A proline sits in a loop of the target, a response regulator receiver, flanked by lysine and phenylalanine. Nearby, a helix presents leucines, methionines and acidic side chains. What kind of minibinder suits this surface?

Target sequence: MSDAVRGRRILVVEDEALVAMLLETMLEDMGFRPVGPVGDIDTALEVLADDSMLDGALLDVNVAGREVFPVAAALKAKGVPFVFSTGYGEGGLPEEWRGQPTIQKPFTEDAVRTALFKALGVATV

Starting binder, 67 residues: QKAWLRSAIRFLERIGNPQFRSVARHNKKVLRELDAGGPGRLTDEEFAVNRAFVETLIANWARAKAQ

Computed backbone of the complex, before any changes:
Amino acid sequence: MSDAVRGRRILVVEDEALVAMLLETMLEDMGFRPVGPVGDIDTALEVLADDSMLDGALLDVNVAGREVFPVAAALKAKGVPFVFSTGYGEGGLPEEWRGQPTIQKPFTEDAVRTALFKALGVATV
Amino acid sequence: QKAWLRSAIRFLERIGNPQFRSVARHNKKVLRELDAGGPGRLTDEEFAVNRAFVETLIANWARAKAQ
Repeated sequence: MSDAVRGRRILVVEDEALVAMLLETMLEDMGFRPVGPVGDIDTALEVLADDSMLDGALLDVNVAGREVFPVAAALKAKGVPFVFSTGYGEGGLPEEWRGQPTIQKPFTEDAVRTALFKALGVATV
Repeated sequence: QKAWLRSAIRFLERIGNPQFRSVARHNKKVLRELDAGGPGRLTDEEFAVNRAFVETLIANWARAKAQ
């Protein structure tokens, strides 16, 4: 557990219940506080509207049949860093999102940590 | 479903790879949910997604180790 990220609040946007549960487990093991998880775009946007204390987010690119980019745009507008999660064999992101840290399913805790620490500007070990 | 989970957990713990600790712990949580036997149980589809995730992760690890 890294003290550098202890207690930082990370929103999880993922519609597959057991993948969301896995992400919660990984985040907790790293010392983060998971927020949500939420399984749809509209709920994610409501969380952003109500909660100004998010430190970061993990965004599944396709959530319940919709692309997550409205949530990414809202996070960017708030200055909240985030990581995209892509499904098996999915291609690259649209050009406007191409600089964002991204992980591909299936991911390990190390992959999530590396991408999230990069997005947060925290040195990895 | 439970038999597969027990086998997967045992395997992940035996190989001792730190990258799988959260995955093993996650599947222990899934097993506890199934053991509780409540009506809010996971659907077959949800379990299949979880199983595919874990099996692909193990297969990728095994392939990398063979190289």

All structures and outcomes here come from comparing computed models of the interface, not from measurement. Each variant makes substitutions in the incumbent, the best binder so far, and is judged against it.

What does lysine in place of Glu46, in the binder's third helix, do?

Prediction: Computed binding goes down. Neither the starting binder nor this variant is placed reliably on the target, so contacts cannot explain the cost of reversing the charge.

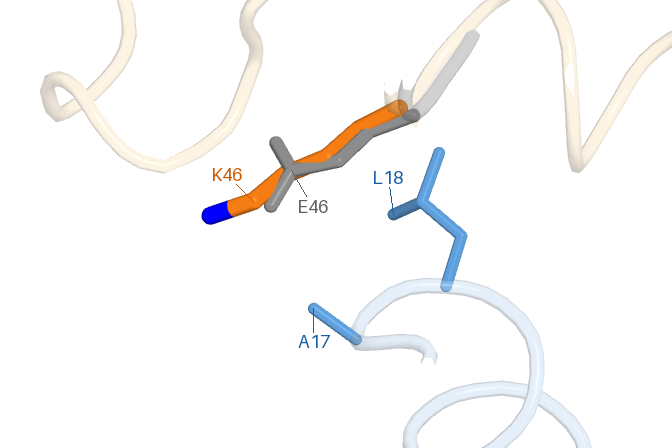
Lysine in place of Glu46, with the old side chain gray, the new one orange, and target Ala17 and Leu18 blue. Throughout, dashed lines are the polar contacts of just the one model drawn; the discussion ignores those that don't recur across predictions.

How about valine in place of Leu42, in a loop?

Prediction: The variant is more likely to bind, by the model, and becomes the incumbent. The binder now takes a definite position, with Val42 grazing target Leu18. So light a contact hardly explains the gain; perhaps the shorter side chain lets the neighboring helices settle.

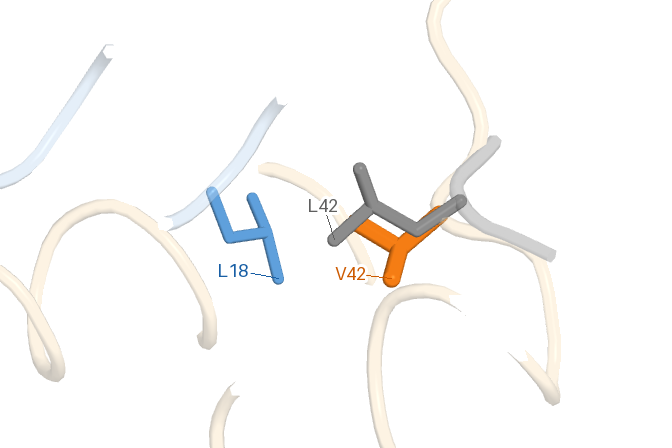
Valine in place of Leu42, beside target Leu18.

What follows from serine in place of Phe20, in the second helix, with leucine in place of Phe53, in the third?

Prediction: Computed binding drops sharply. Phe20 only brushes target Thr108, but Phe53 lies against target Val19, Leu22, Lys105, Pro106 and Phe107, spanning helix and loop. The variant has no dependable placement. Losing that spanning ring is a plausible cause, though the substitutions are not separated.

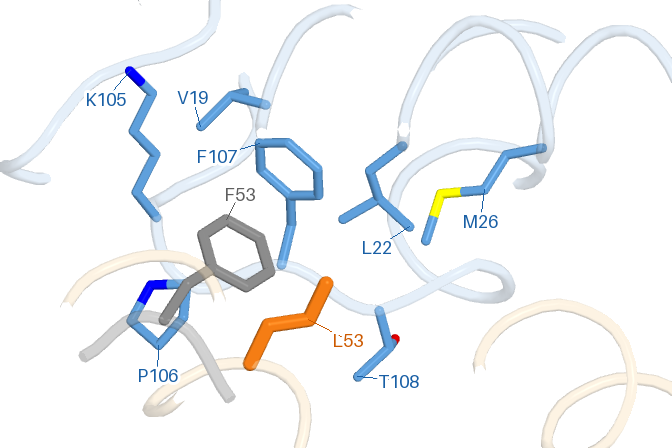
Leucine in place of Phe53, among target Val19, Leu22, Pro106 and Phe107.

What if the side chains grow, with tryptophan in place of Phe53 and phenylalanine in place of Leu57?

Prediction: The pair is computed to be strongly unfavorable. In the incumbent, Leu57 joins Phe53 against target Pro106; with both enlarged, the binder's position becomes uncertain. The chemistry remains hydrophobic, which suggests a problem of shape.

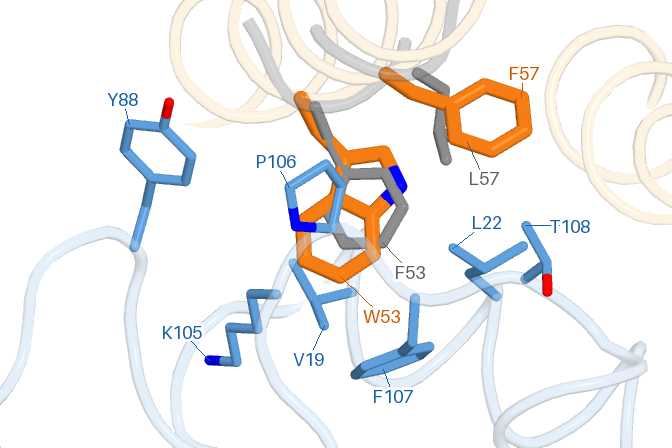
Tryptophan in place of Phe53 and phenylalanine in place of Leu57, with target Val19, Leu22, Pro106 and Phe107.

How does the second helix take tyrosine in place of Gln19 and leucine in place of Ser22?

Prediction: By the model, binding is far less likely. Gln19 hydrogen-bonds to target Thr108, and Ser22 to target Asp29 and Glu109, whereas the variant finds no clear seat. Leucine has no hydroxyl to offer those carboxylates, which may contribute.

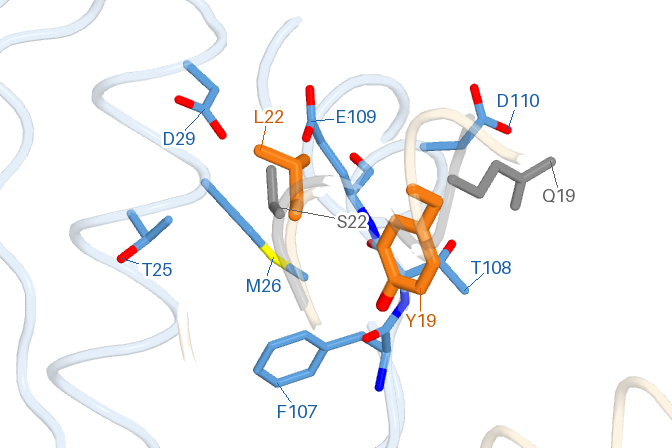
Leucine in place of Ser22 and tyrosine in place of Gln19, near target Asp29, Thr108, Glu109 and Asp110.

What comes of asparagine in place of His26, histidine in place of Val49, tyrosine in place of Ala52 and alanine in place of Leu57?

Prediction: Computed binding falls steeply. His26 normally rests on target Leu18, Met21 and Leu22, Val49 on target Glu16, and Leu57 on target Pro106, while Ala52 skims target Tyr88. With some side chains shrinking and others swelling, no reliable complex emerges, and blame cannot be assigned.

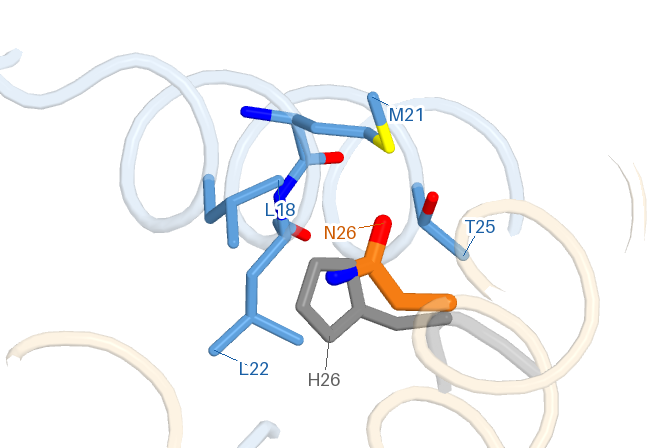
Asparagine in place of His26, facing target Leu18, Met21, Leu22 and Thr25.

And glutamate in place of Lys29, with alanine in place of Val49?

Prediction: This variant is much less likely to bind, by the model, which cannot place it with confidence. Lys29 donates a hydrogen bond to target Thr25; glutamate would instead bring negative charge near target Glu28. Alanine would also offer less surface to target Glu16. Either could matter.

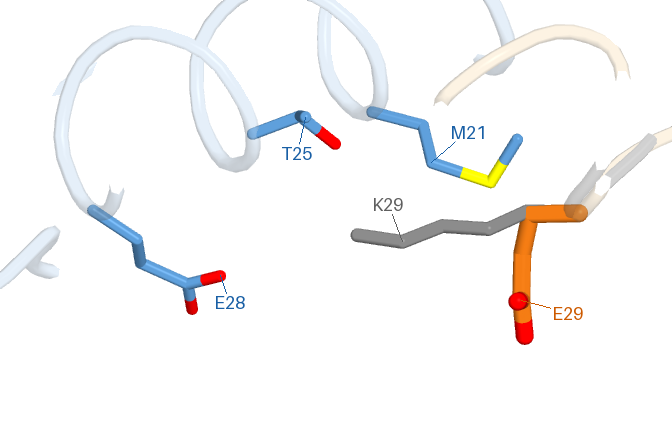
Glutamate in place of Lys29, near target Met21, Thr25 and Glu28.

What happens with threonine in place of Ser22 and isoleucine in place of Phe53?

Prediction: The computed effect is very unfavorable, leaving no well-defined complex. Threonine retains a hydroxyl for target Asp29 and Glu109, and isoleucine remains hydrophobic for the patch around target Pro106. Both branch near the backbone, however, so similar chemistry may come with a poorer fit.

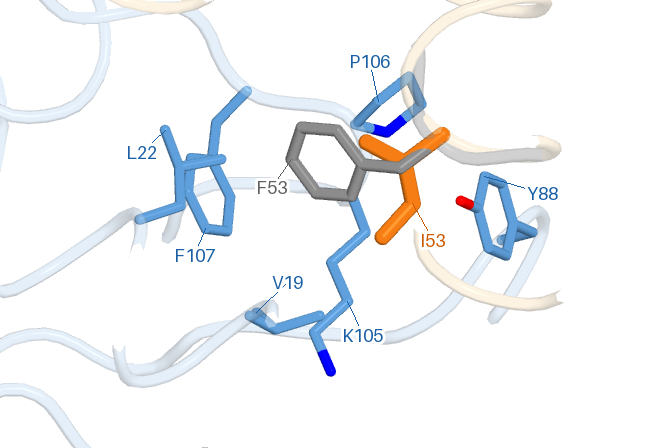
Isoleucine in place of Phe53, among target Val19, Leu22, Pro106 and Phe107.

Where do leucine in place of Val23 and glutamate in place of Asp35, both in the second helix, lead?

Prediction: Computed binding goes up, and both are carried forward. Val23 scarcely reaches target Leu22 and Met26, whereas the longer Leu23 packs against target Leu22. Binder Arg25 gains a salt bridge to target Glu28, although Gln19 lets go of target Thr108 and Asp110. Position 35 makes no lasting contact either way, so leucine seems the likelier contributor.

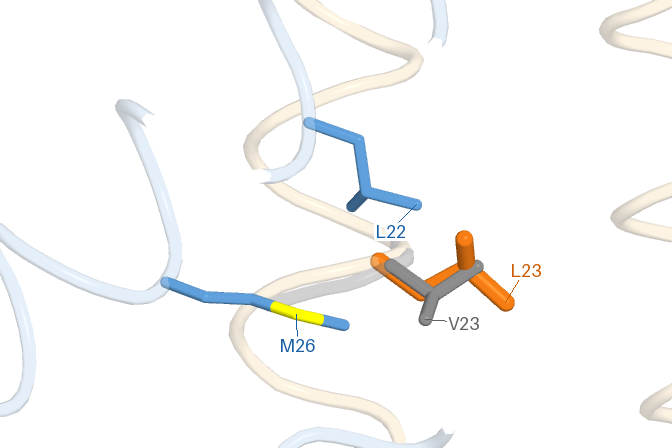
Leucine in place of Val23, beside target Leu22 and Met26.

How does the third helix fare with isoleucine in place of Glu46 and tyrosine in place of Leu57?

Prediction: Binding becomes far less likely, by the model. Glu46 lies against target Ala17 and Leu18, and Leu57 against target Pro106 and Phe107, but the variant has no settled position. Tyrosine may crowd the target's loop, though isoleucine could share the responsibility.

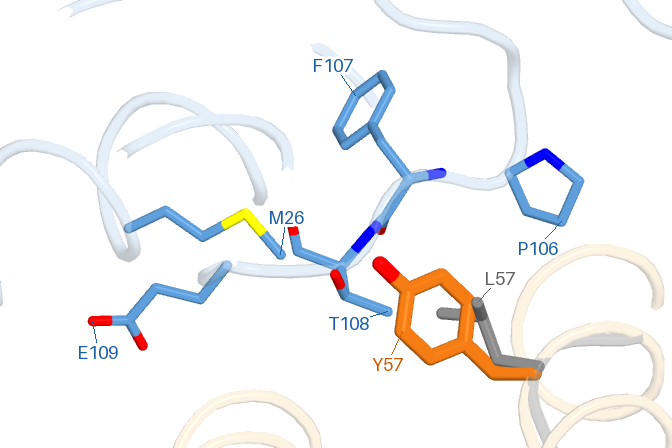
Tyrosine in place of Leu57, near target Met26, Pro106 and Phe107.

What about alanine in place of Val49 and leucine in place of Asn50?

Prediction: Computed binding goes down a long way. These neighbors meet target Glu16 and Leu18, respectively, and replacing them leaves the docking uncertain. Leucine might seem a natural partner for target Leu18, but any benefit is invisible alongside the trimming of Val49.

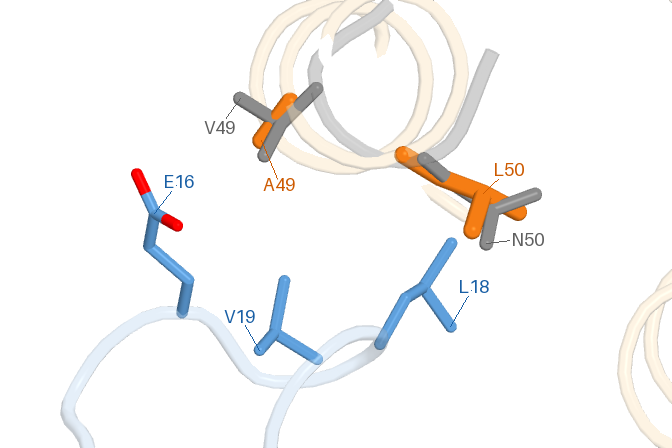
Alanine in place of Val49 and leucine in place of Asn50, with target Glu16, Leu18 and Val19.

What does arginine in place of Leu23 do on its own?

Prediction: It is computed to be highly unfavorable. Leucine's contact with target Leu22 gives way to a binder that cannot be reliably positioned. A long, charged side chain is probably costly to bury against this hydrophobic spot.

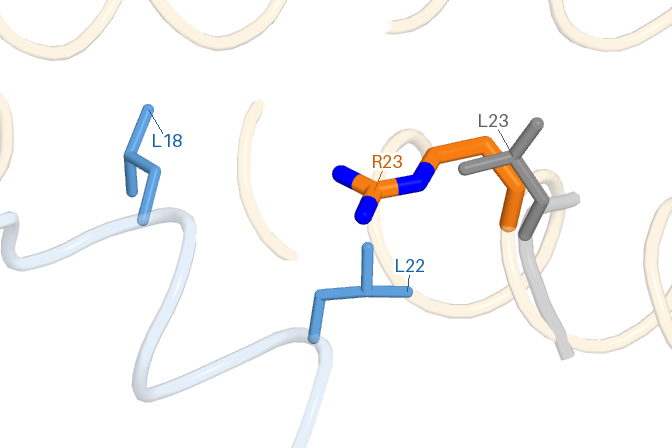
Arginine in place of Leu23, near target Leu18 and Leu22.

What results from asparagine in place of Ser22, threonine in place of Arg25, serine in place of Val49 and isoleucine in place of Thr56?

Prediction: The model makes this variant much less likely to bind, with no firm placement. Threonine cannot reproduce Arg25's salt bridges to target Glu28 and Asp29. Yet Ser22's hydrogen bonds, Val49's packing and Thr56's contact with target Pro106 are also at stake, so the cause stays open.

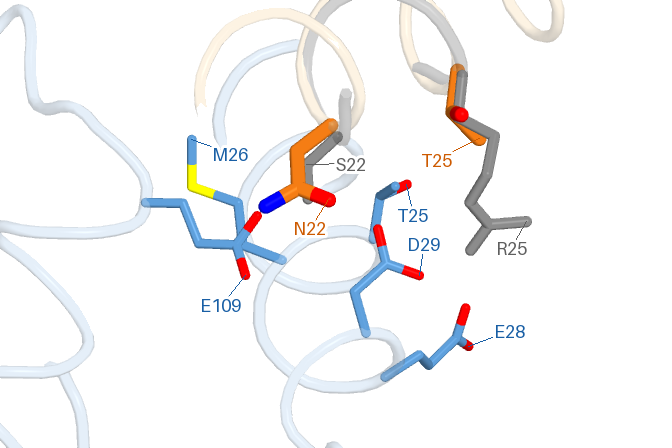
Asparagine in place of Ser22 and threonine in place of Arg25, facing target Glu28, Asp29 and Glu109.

What is the effect of isoleucine in place of Ala24, in the second helix, and phenylalanine in place of Gly40, in the following loop?

Prediction: Computed binding rises, giving a new incumbent. Gly40 has no stable partner, but the new ring reaches target Met21, whose flexible, sulfur-bearing side chain suits aromatic packing. That may outweigh the contacts that binder Val30 and Glu46 lose with target Leu18. Position 24 stays out of steady contact.

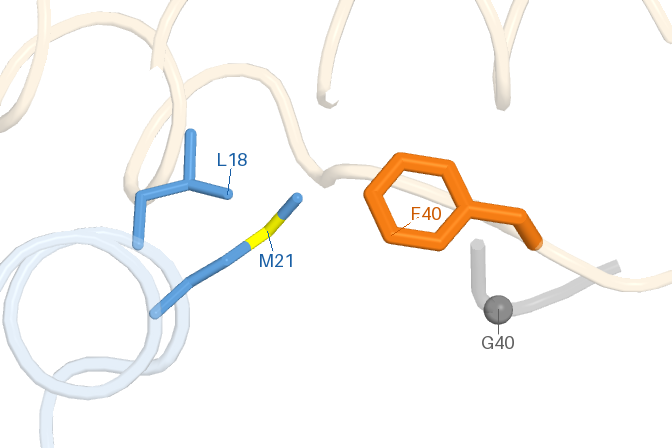
Phenylalanine in place of Gly40, beside target Leu18 and Met21.

How do leucine in place of Glu33, in the second helix, and alanine in place of Lys65, in the third, compare?

Prediction: Computed binding is essentially unchanged, and the incumbent stays. Leu33 gains contact with target Met21, and Val30 regains target Leu18. Meanwhile Lys29 and Phe40 stop packing against target Met21, and Val42 leaves target Leu18, suggesting an even trade. Position 65 has no regular partner in either form.

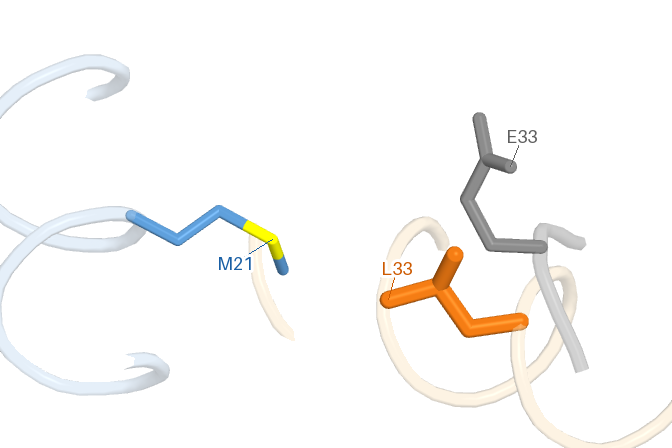
Leucine in place of Glu33, beside target Met21.

What if leucine in place of Glu33 comes with arginine in place of Phe11, aspartate in place of Asn17 and alanine in place of Thr56?

Prediction: The combination is computed to be favorable, and all four are kept. Ala56 rests on target Pro106 as threonine does, and Leu33 just grazes target Met21, which binder Val30 releases. Positions 11, in the first helix, and 17, in a loop, make no consistent target contact before or after. The contacts do not explain this gain.

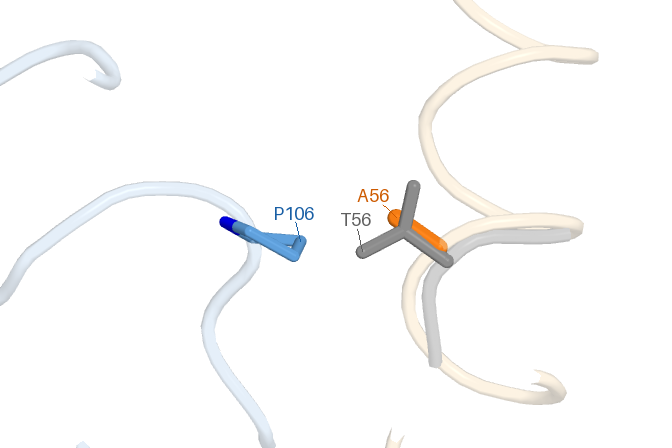
Alanine in place of Thr56, beside target Pro106.

How does the second helix respond to histidine in place of Ser22 and tyrosine in place of Lys29?

Prediction: Computed binding goes down sharply. His22 keeps a hydrogen bond to target Asp29 but loses the one to target Glu109. Tyr29 still meets target Met21 but lacks lysine's hydrogen bond to target Thr25. A new salt bridge from binder Arg21 to target Asp29 apparently cannot compensate.

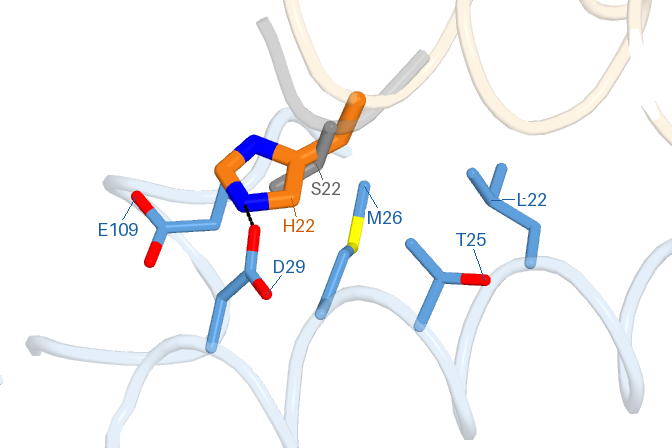
Histidine in place of Ser22, among target Met26, Asp29 and Glu109.

What do leucine in place of Phe40 and phenylalanine in place of Leu57 bring?

Prediction: The variant is far less likely to bind, by the model. Leu40 loses target Met21, and Phe57 trades target Pro106 for Met26, Phe107 and Thr108. Binder Val30 and Leu33 gain packing, but Leu23 parts from target Leu22 and Val49 from target Glu16. The larger residue at 57 may shift the binder, though its effect is not isolated.

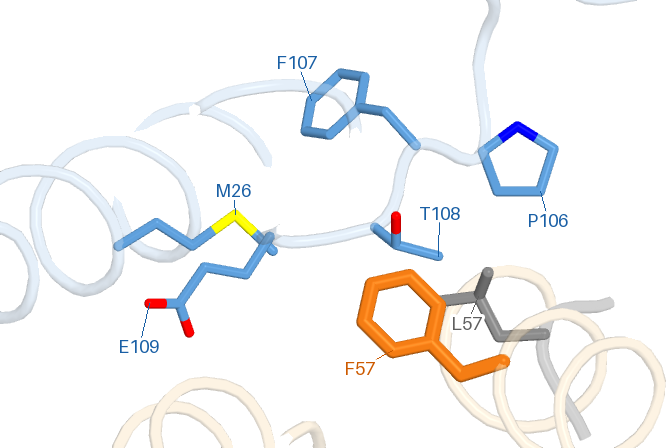
Phenylalanine in place of Leu57, with target Met26, Pro106, Phe107 and Thr108.

The best design overall carries Arg11, Asp17, Leu23, Ile24, Leu33, Glu35, Phe40, Val42 and Ala56. By the model, it is far more likely to bind than the start, and its interface is predicted with confidence.

Final sequence: QKAWLRSAIRRLERIGDPQFRSLIRHNKKVLRLLEAGGPFRVTDEEFAVNRAFVEALIANWARAKAQ

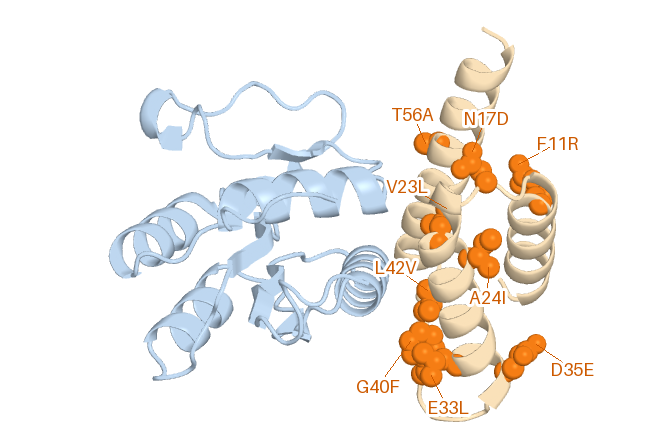
The whole final complex, with the target pale blue, the binder pale orange and side chains that differ from the start as orange spheres.

So what does this target want? On the binder's third helix, the predictions favor phenylalanine at 53, spanning target Val19, Leu22 and the Pro106 loop, with Ala56 and Leu57 against that proline. Val49 and Asn50 cover target Glu16 and Leu18. The hydrophobic face of target Leu18, Met21 and Leu22 takes binder Leu23 and His26, joined from the loop by an aromatic ring at 40 and a compact valine at 42.

At the polar edge, the predictions favor a small hydrogen-bond donor, Ser22, for target Asp29 and Glu109, a positive Arg25 for target Asp29, and Lys29 for target Thr25. They argue directly against arginine at binder position 23 and, in the starting design, lysine at 46. From combined substitutions only, they also caution against replacing Phe53 or Lys29, enlarging Ser22, trimming Val49 or putting an aromatic ring at 57.